Fitting a nanobody to a helical patch on a viral endolysin

A surface that mixes greasy and charged side chains poses a double problem: a binder has to cover the greasy ones without leaving the charges cut off from water or a polar partner. The site here, on a viral endolysin, was such a surface, a largely helical patch where methionine, valine, leucine and alanine lay alongside a lysine, a glutamate and an arginine.

Target sequence: MTALKNTVMAAVAAAGLTGAFTLVDRFEWTGKETRTYVDPVGVATICRGHTGPLTKKGSATLAECDDATLKDLLTAQKVVRSCTTVPMTPGEMNAWTSFAFNVGPGRAGVKDGFCRLKNGRIPTHIAYIESHQPVKACGMLMSWTMPGTSVHSGLKKRREAEMALCLSDLR

Starting nanobody: QVQLVESGGGLVQSGDSLRLSCTASGRSSSFLLMGWYRQAPGKRRELVADILSSGSTNYADSVKGRFTISRDNTKDTVYLQMNSLKPEDTAVYYCNALGSRDLEFYWGKGTQVTVSS

Co-folded model of the target and the binder:
Amino acid sequence: MTALKNTVMAAVAAAGLTGAFTLVDRFEWTGKETRTYVDPVGVATICRGHTGPLTKKGSATLAECDDATLKDLLTAQKVVRSCTTVPMTPGEMNAWTSFAFNVGPGRAGVKDGFCRLKNGRIPTHIAYIESHQPVKACGMLMSWTMPGTSVHSGLKKRREAEMALCLSDLR
Amino acid sequence: QVQLVESGGGLVQSGDSLRLSCTASGRSSSFLLMGWYRQAPGKRRELVADILSSGSTNYADSVKGRFTISRDNTKDTVYLQMNSLKPEDTAVYYCNALGSRDLEFYWGKGTQVTVSS
């Protein structure tokens, strides 16, 4: 259990992102990496998958890693808000923010993501969110596990945790 | 159509144990999540515990260490072992499940648990 500075965690709570931060901390930082490394596709990376300016320092403090994570979560939250209009519960917002942090917004012709699929279509979870069927949207997280790949079991655990958070305020 | 049927409720003394069970009946049921909620008179329904198909569990703070949720996937049954019962645990306990194919929540009709001091 990592002790975090009150000011960063206070900002996480004020943004309503404690749930998302907890998930990202659990699933993105198993090795507690604080030095810049190059990921498998050649991108300079640090902390919880951060690829921004902090990577240029070569190493970071725990507080700097937490701040970078908060900034990346705020960016992911903006992605979620950019392609949805139906109000969300705190559980939904945190779960979808965590998901968007992991997979990005998506882009037609390029990659699947929260807002758009590679084939140009709207993801099924967006269709459910925007038609006021949030429980079904939450369940669709279980379709994002990359079956048949080496990362499948890890993604399955992550999507289950995201689904549980997503559903938590939909009783 | 899926139906959830609870059993095991009753009247007990403070400090006693009870075990609730809930069985899903109906065609081709499988569930991403099964769980227990409770509602005391004049209160909102609240989560007690849930369990994912993977076996991962979640508990309300008020029951941690006293209650244990488990499931038997071969029987489509979820259990709630309730130890060290307190009068504040008095409520109707509802079984809940999320269908894996239809992605719908199902609810049981509830079973009364009453804990006298």

All structures and binding outcomes here were predictions, with no affinity measurements behind them. Residues were numbered sequentially along each chain, not by an antibody scheme. Each step mutated the best design so far, called the parent.

At the start, the binder's CDR1 residue Leu32 rested on the target's Met142 and Met163, while Leu52 and Ser54 in CDR2 met target Glu160. In CDR3, Leu103 covered target Lys136, Gly139 and Met140, Glu104 paired with Lys136, and Phe105 lay against target Val135 and Leu167. Framework Tyr37 and Trp107 touched target Arg171.

What L98N+F105R did to predicted binding in the first step was weaken it greatly. In the parent's CDR3, Leu98 had grazed target Val135, Met163 and Leu167, and Phe105 had packed against Val135 and Leu167. The variant could not be placed reliably. An amide and a positive charge were probably poor partners for that hydrocarbon surface.

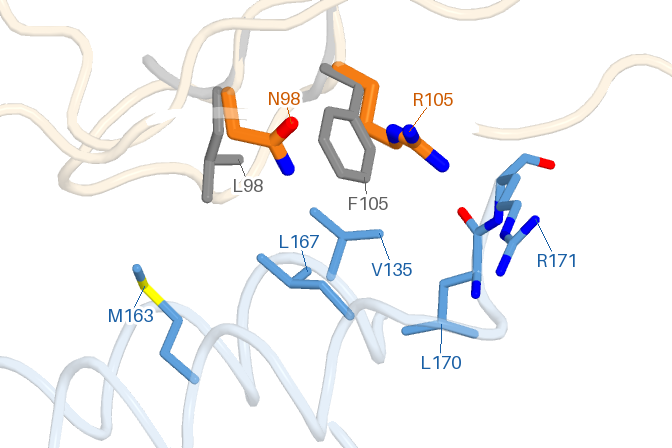
L98N+F105R overlaid on the parent's pose near target Val135, Met163 and Leu167, with old side chains gray, new ones orange and target residues blue. Dashes in these pictures mark polar contacts in a single prediction; the text counts only contacts that most of the models share.

The verdict on L52I+F105L was sharply reduced binding in the model. Binder Leu52 had leaned on target Glu160, and Phe105 on Val135 and Leu167, but no dependable pose emerged for their replacements. Both mutations kept the side chains greasy, which suggested that shape mattered too.

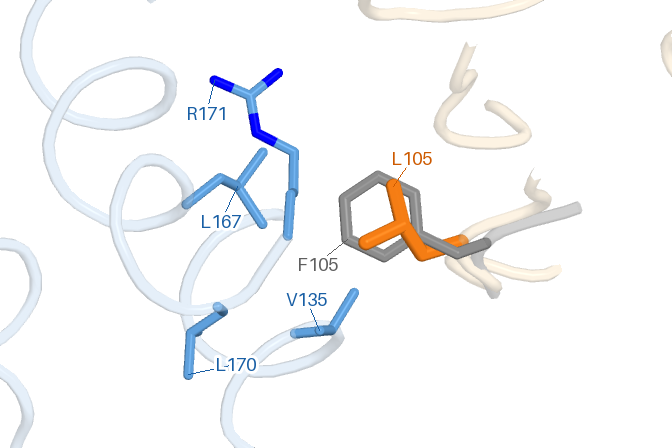
F105L beside target Val135, Leu167, Leu170 and Arg171.

Next came S54H, which badly hurt predicted binding. The small hydroxyl of Ser54 in CDR2 had donated a hydrogen bond to target Glu160, and with histidine the binder's position became uncertain. Histidine can also donate such a bond, but its ring may not have fitted the space or the angle.

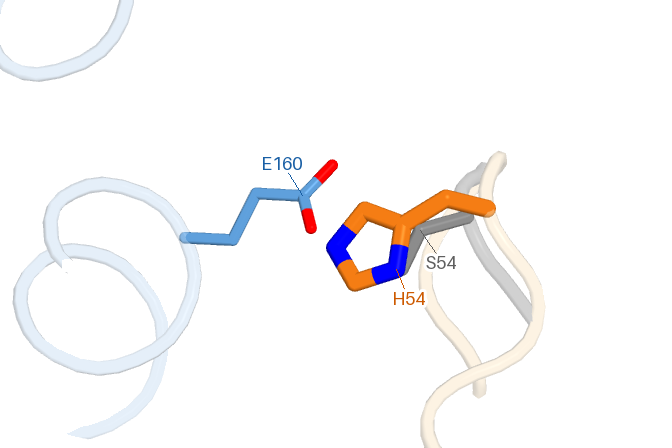
S54H superimposed on the parent's pose beside target Glu160.

With L98H+F105Y, the binder was predicted to underperform the parent. These CDR3 positions had faced target Val135 and Leu167, with Leu98 also brushing Met163, and the new contacts could not be trusted. Both mutations added polar atoms, which can be costly to bury against nonpolar side chains.

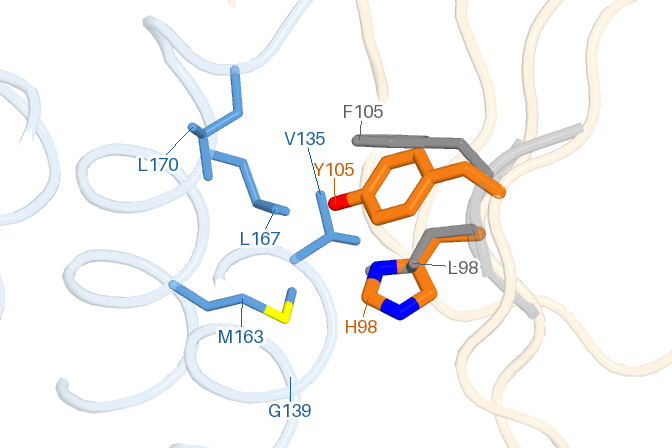
L98H+F105Y set on the parent's pose near target Val135, Met163 and Leu167.

The computed effect of L98I+F105W on binding was strongly unfavorable. The parent's packing against target Val135 and Leu167 gave way to an uncertain arrangement. The bulkier tryptophan or the earlier branch of isoleucine might have disturbed CDR3, but the paired change could not distinguish them.

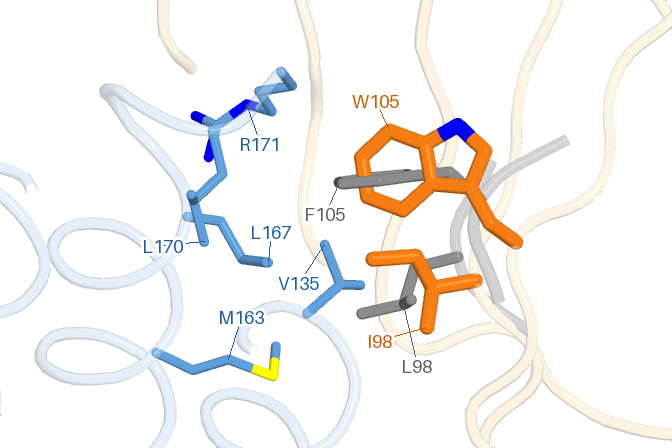
L98I+F105W with target Val135, Met163 and Leu167.

What L52Y+D102Y did was weaken modelled binding severely. Leu52 in CDR2 had rested on target Glu160, while Asp102 in CDR3 had only skimmed target Lys136. The variant found no convincing pose. It added two large rings and removed a negative charge near the lysine, and either change could have contributed.

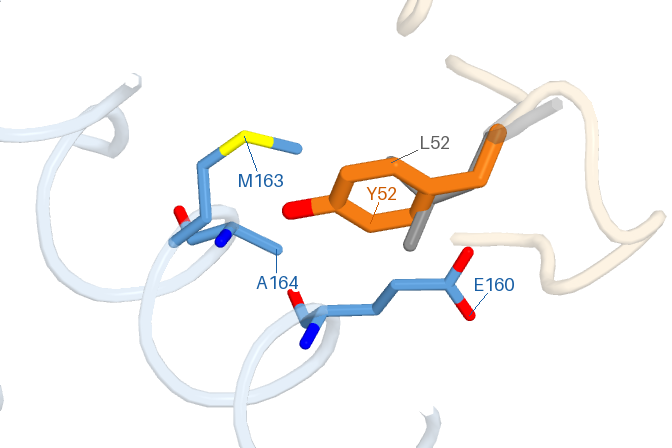
L52Y overlaid on the parent's pose near target Glu160, Met163 and Ala164.

For L103V+E104F, the verdict was much poorer predicted binding. Binder Leu103 had spanned target Lys136, Gly139 and Met140, and Glu104 had formed a salt bridge with that lysine. No reliable placement remained. Valine has less reach and phenylalanine has no charge, so both CDR3 contacts plausibly suffered. The starting design was still the parent.

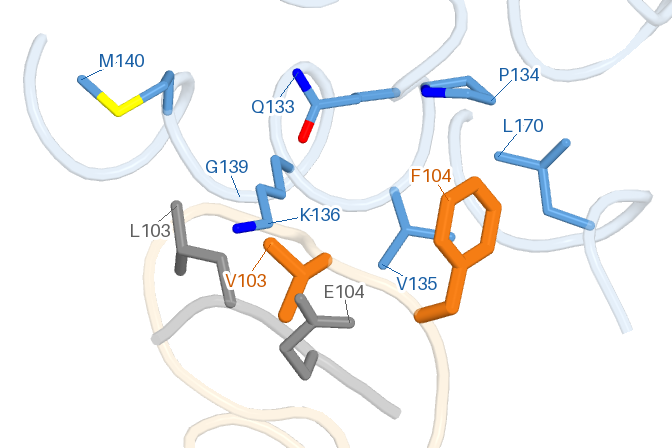
L103V+E104F superimposed on the parent's pose near target Lys136, Gly139 and Met140.

Then came L52F+F105M, which helped predicted binding greatly. In CDR2, Phe52 kept the contact with target Glu160 and extended to Met163. In CDR3, Met105 held on to target Val135 and traded Leu167 for Arg171. Binder Ser56 also gained a hydrogen bond to Glu160, and Leu98 settled against Met163. A broad ring and a flexible chain may have let the surfaces seat more closely, though neither earned the credit alone. This variant became the parent.

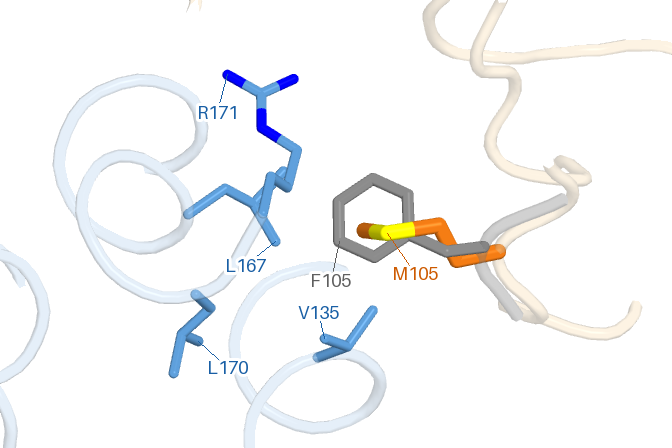
F105M among target Val135, Leu167, Leu170 and Arg171.

Carrying S56K, the binder fell short of its new parent in predicted binding. Ser56 in CDR2 had bonded to target Glu160, and a lysine might have seemed a natural partner for that acid. Instead the binder adopted a different pose, with Lys56 hydrogen bonding to the backbone of target Ser82. The long side chain perhaps could not fit where serine had.

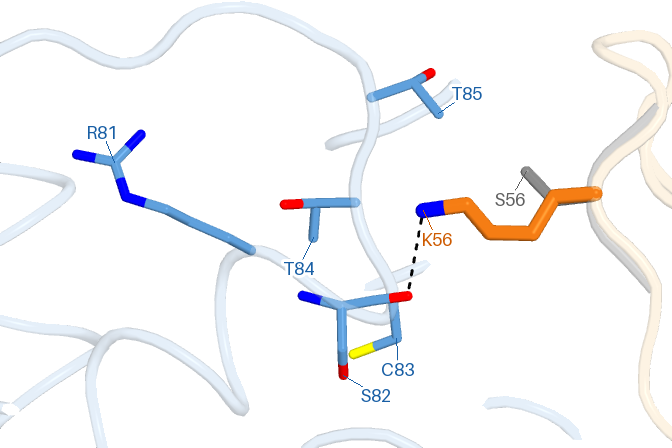
S56K near target Arg81, Ser82 and Cys83, with the parent laid onto the variant's pose.

The effect of D50M on modelled binding was strongly favorable. Asp50 in CDR2 had formed a salt bridge with target Arg171, whereas Met50 lay against target Ala164 and Leu167, and binder Asn58 joined it on Ala164. Binder Tyr37 and Met105 lost their packing on Arg171, and Leu98 its packing on Met163. Covering the nonpolar helix face was apparently worth more than an ion pair with the target's terminal residue. D50M was carried forward.

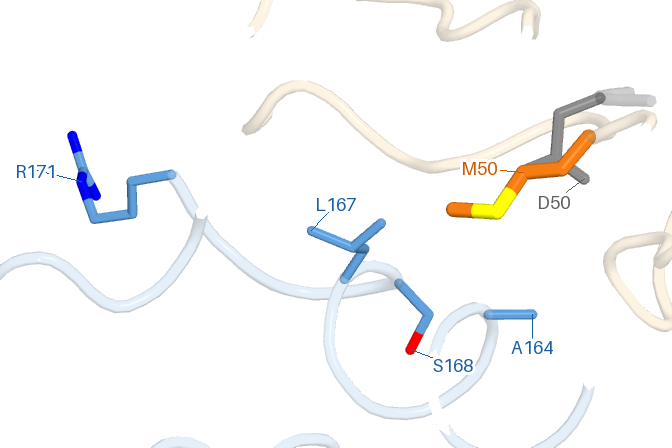
D50M beside target Ala164, Leu167, Ser168 and Arg171.

What F52W+L103I did to predicted binding was weaken it markedly. Trp52 reached target Met142 but gave up Ala164, which Phe52 touched in this parent. Ile103 kept only target Lys136, leaving Gly139 and Met140. Binder Leu32 also came away from Met142 and Met163, and Ser54 lost its bond to Glu160, so the disruption seemed to involve all three loops.

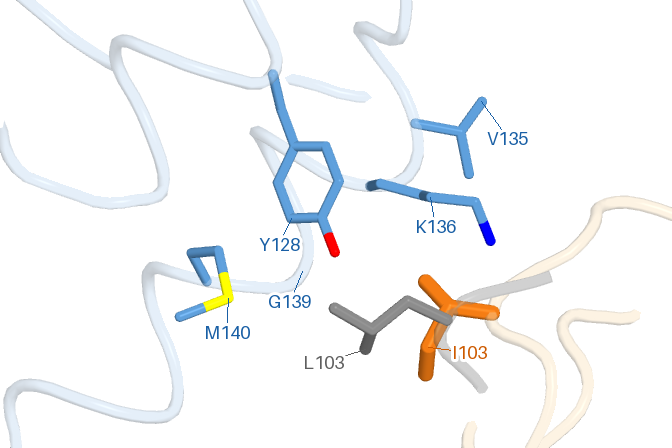
L103I with target Val135, Lys136, Gly139 and Met140.

The verdict on L32I+F52D was a steep fall in expected binding. Binder Leu32 had covered target Met142 and Met163, and Phe52 had covered Glu160, Met163 and Ala164. The variant had no trustworthy pose. Aspartate would have faced the like charge of Glu160, although the reshaped CDR1 side chain could also have been responsible.

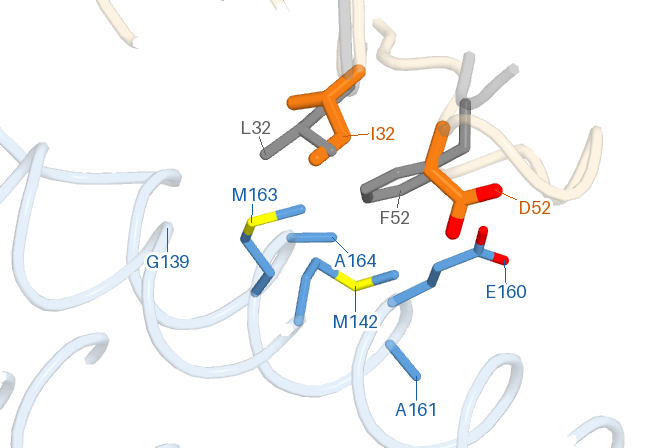
L32I+F52D set on the parent's pose near target Met142, Glu160 and Met163.

The next step, F52I+M105F, hurt predicted binding. Ile52 retained target Glu160 and Met163 but not Ala164, and the restored Phe105 touched Val135 and Leu167, just as Met105 did in the parent. Binder Met50, however, lost Leu167. Thinner coverage of that helix was a plausible cause.

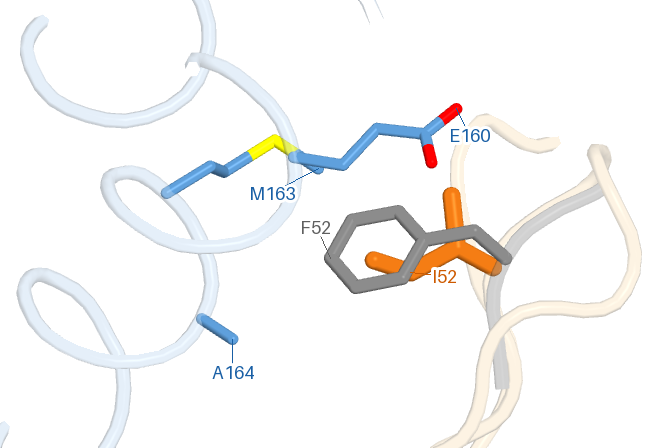
F52I beside target Glu160, Met163 and Ala164.

With F52S, the binder was predicted to perform much like the parent. Ser52 gave up the ring's contacts with target Met163 and Ala164 but stayed against Glu160 and hydrogen bonded to it. Binder Asp102 also gained a backbone hydrogen bond with target Lys136. Polar gains apparently offset the lost packing, and the parent kept Phe52.

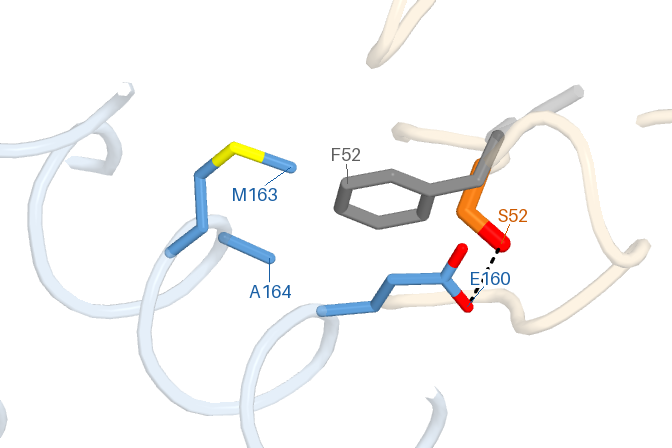
F52S with target Glu160, Met163 and Ala164.

The computed effect of L32I+F52E was heavily unfavorable to binding. Where binder Leu32 and Phe52 had shared target Met163, no contacts could be assigned with confidence. Repulsion from target Glu160 was again a reasonable guess, but both acidic substitutions at position 52 came with L32I, so the charge was never tested alone.

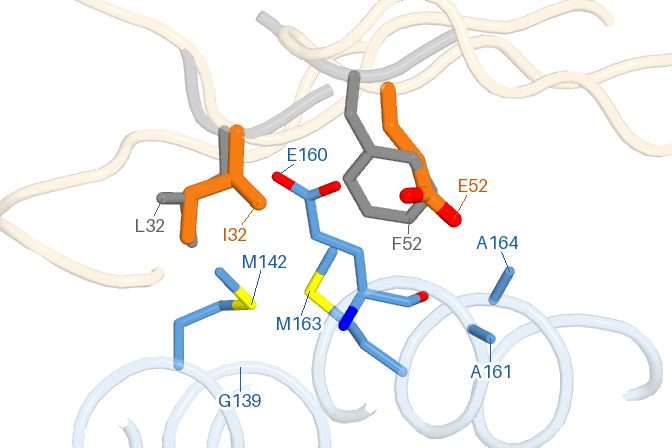
L32I+F52E near target Met142, Glu160, Met163 and Ala164.

What F52W did on its own was weaken predicted binding. Trp52 touched target Glu160 and Ala164 but not Met163, while binder Leu32 lost Met142 and Leu103 lost Met140. The larger ring may have nudged the binder out of its seat. The decline was smaller than with F52W+L103I, implying that L103I had carried a cost of its own.

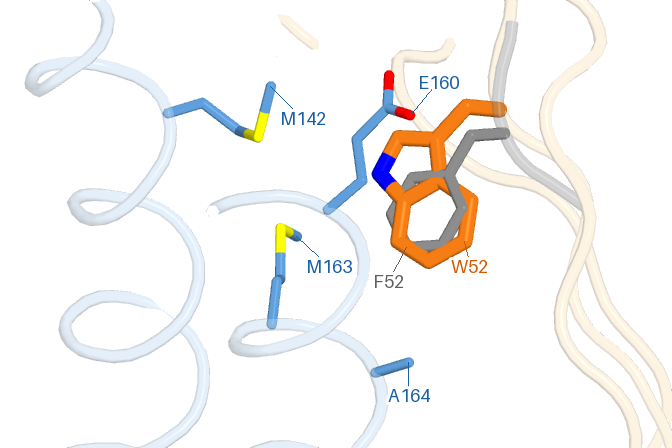
F52W among target Met142, Glu160, Met163 and Ala164.

For F52T+D102W, the verdict was greatly reduced binding in the model. Thr52 hydrogen bonded to target Glu160 but left Met163 and Ala164, and Trp102 made a backbone hydrogen bond with Lys136, which Asp102 had only grazed. Binder Leu33, Met50 and Ser53 gained contacts with target Leu167, Ser168 and Glu160 respectively, while Ser56 lost Glu160 and Asn58 lost Ala164. These exchanges did not explain so large a drop.

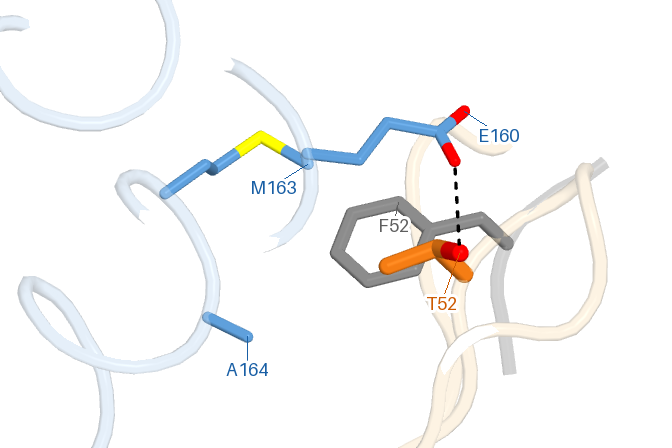
F52T beside target Glu160, Met163 and Ala164.

With S53D+E104D, the binder outperformed the parent in predicted binding. In CDR3, the shorter Asp104 kept the salt bridge to target Lys136 without the packing that glutamate had made, and Asp102 gained a backbone hydrogen bond with that lysine. In CDR2, Ser53 had lacked a steady contact, whereas Asp53 sat near the like charge of target Glu160, and Phe52 lost Ala164. A closer fit around the lysine may have outweighed the repulsion, but neither mutation was tested alone. Both were kept.

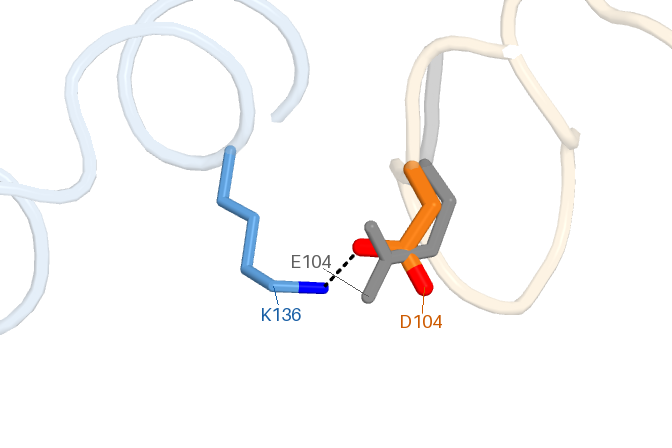
E104D beside target Lys136.

The best design overall thus carried D50M+L52F+S53D+E104D+F105M. It had a confidently modelled interface and was predicted to bind far better than the starting nanobody.

Final sequence: QVQLVESGGGLVQSGDSLRLSCTASGRSSSFLLMGWYRQAPGKRRELVAMIFDSGSTNYADSVKGRFTISRDNTKDTVYLQMNSLKPEDTAVYYCNALGSRDLDMYWGKGTQVTVSS

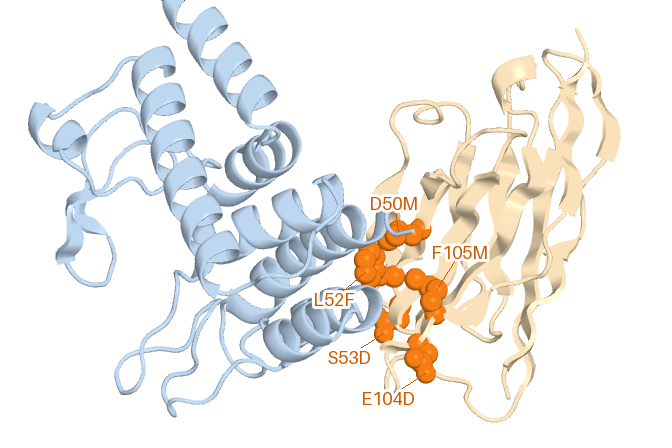
The whole final complex, with the target pale blue, the binder pale orange and the side chains that differ from the start as orange spheres.

For this target, the predictions favored well-fitted nonpolar side chains over the helices, with polar partners for the charges. The clearest single gain was methionine at binder position 50, covering target Ala164 and Leu167. The best design also kept Leu32 on target Met142 and Met163 and Leu103 across Lys136, Gly139 and Met140, and placed a flexible Met105 on Val135 and Leu167. Binder position 52 accepted either phenylalanine for packing or serine for a hydrogen bond. Target Glu160 was best served by small hydroxyls at binder positions 54 and 56, and target Lys136 by an acid at 104.

The predictions disfavored histidine at binder position 54, lysine at 56 and tryptophan at 52. Less certainly, since the evidence came from paired mutations, they argued against acids at 52, beta-branched replacements for Leu32 and Leu103, and polar or oversized side chains at 98 and 105.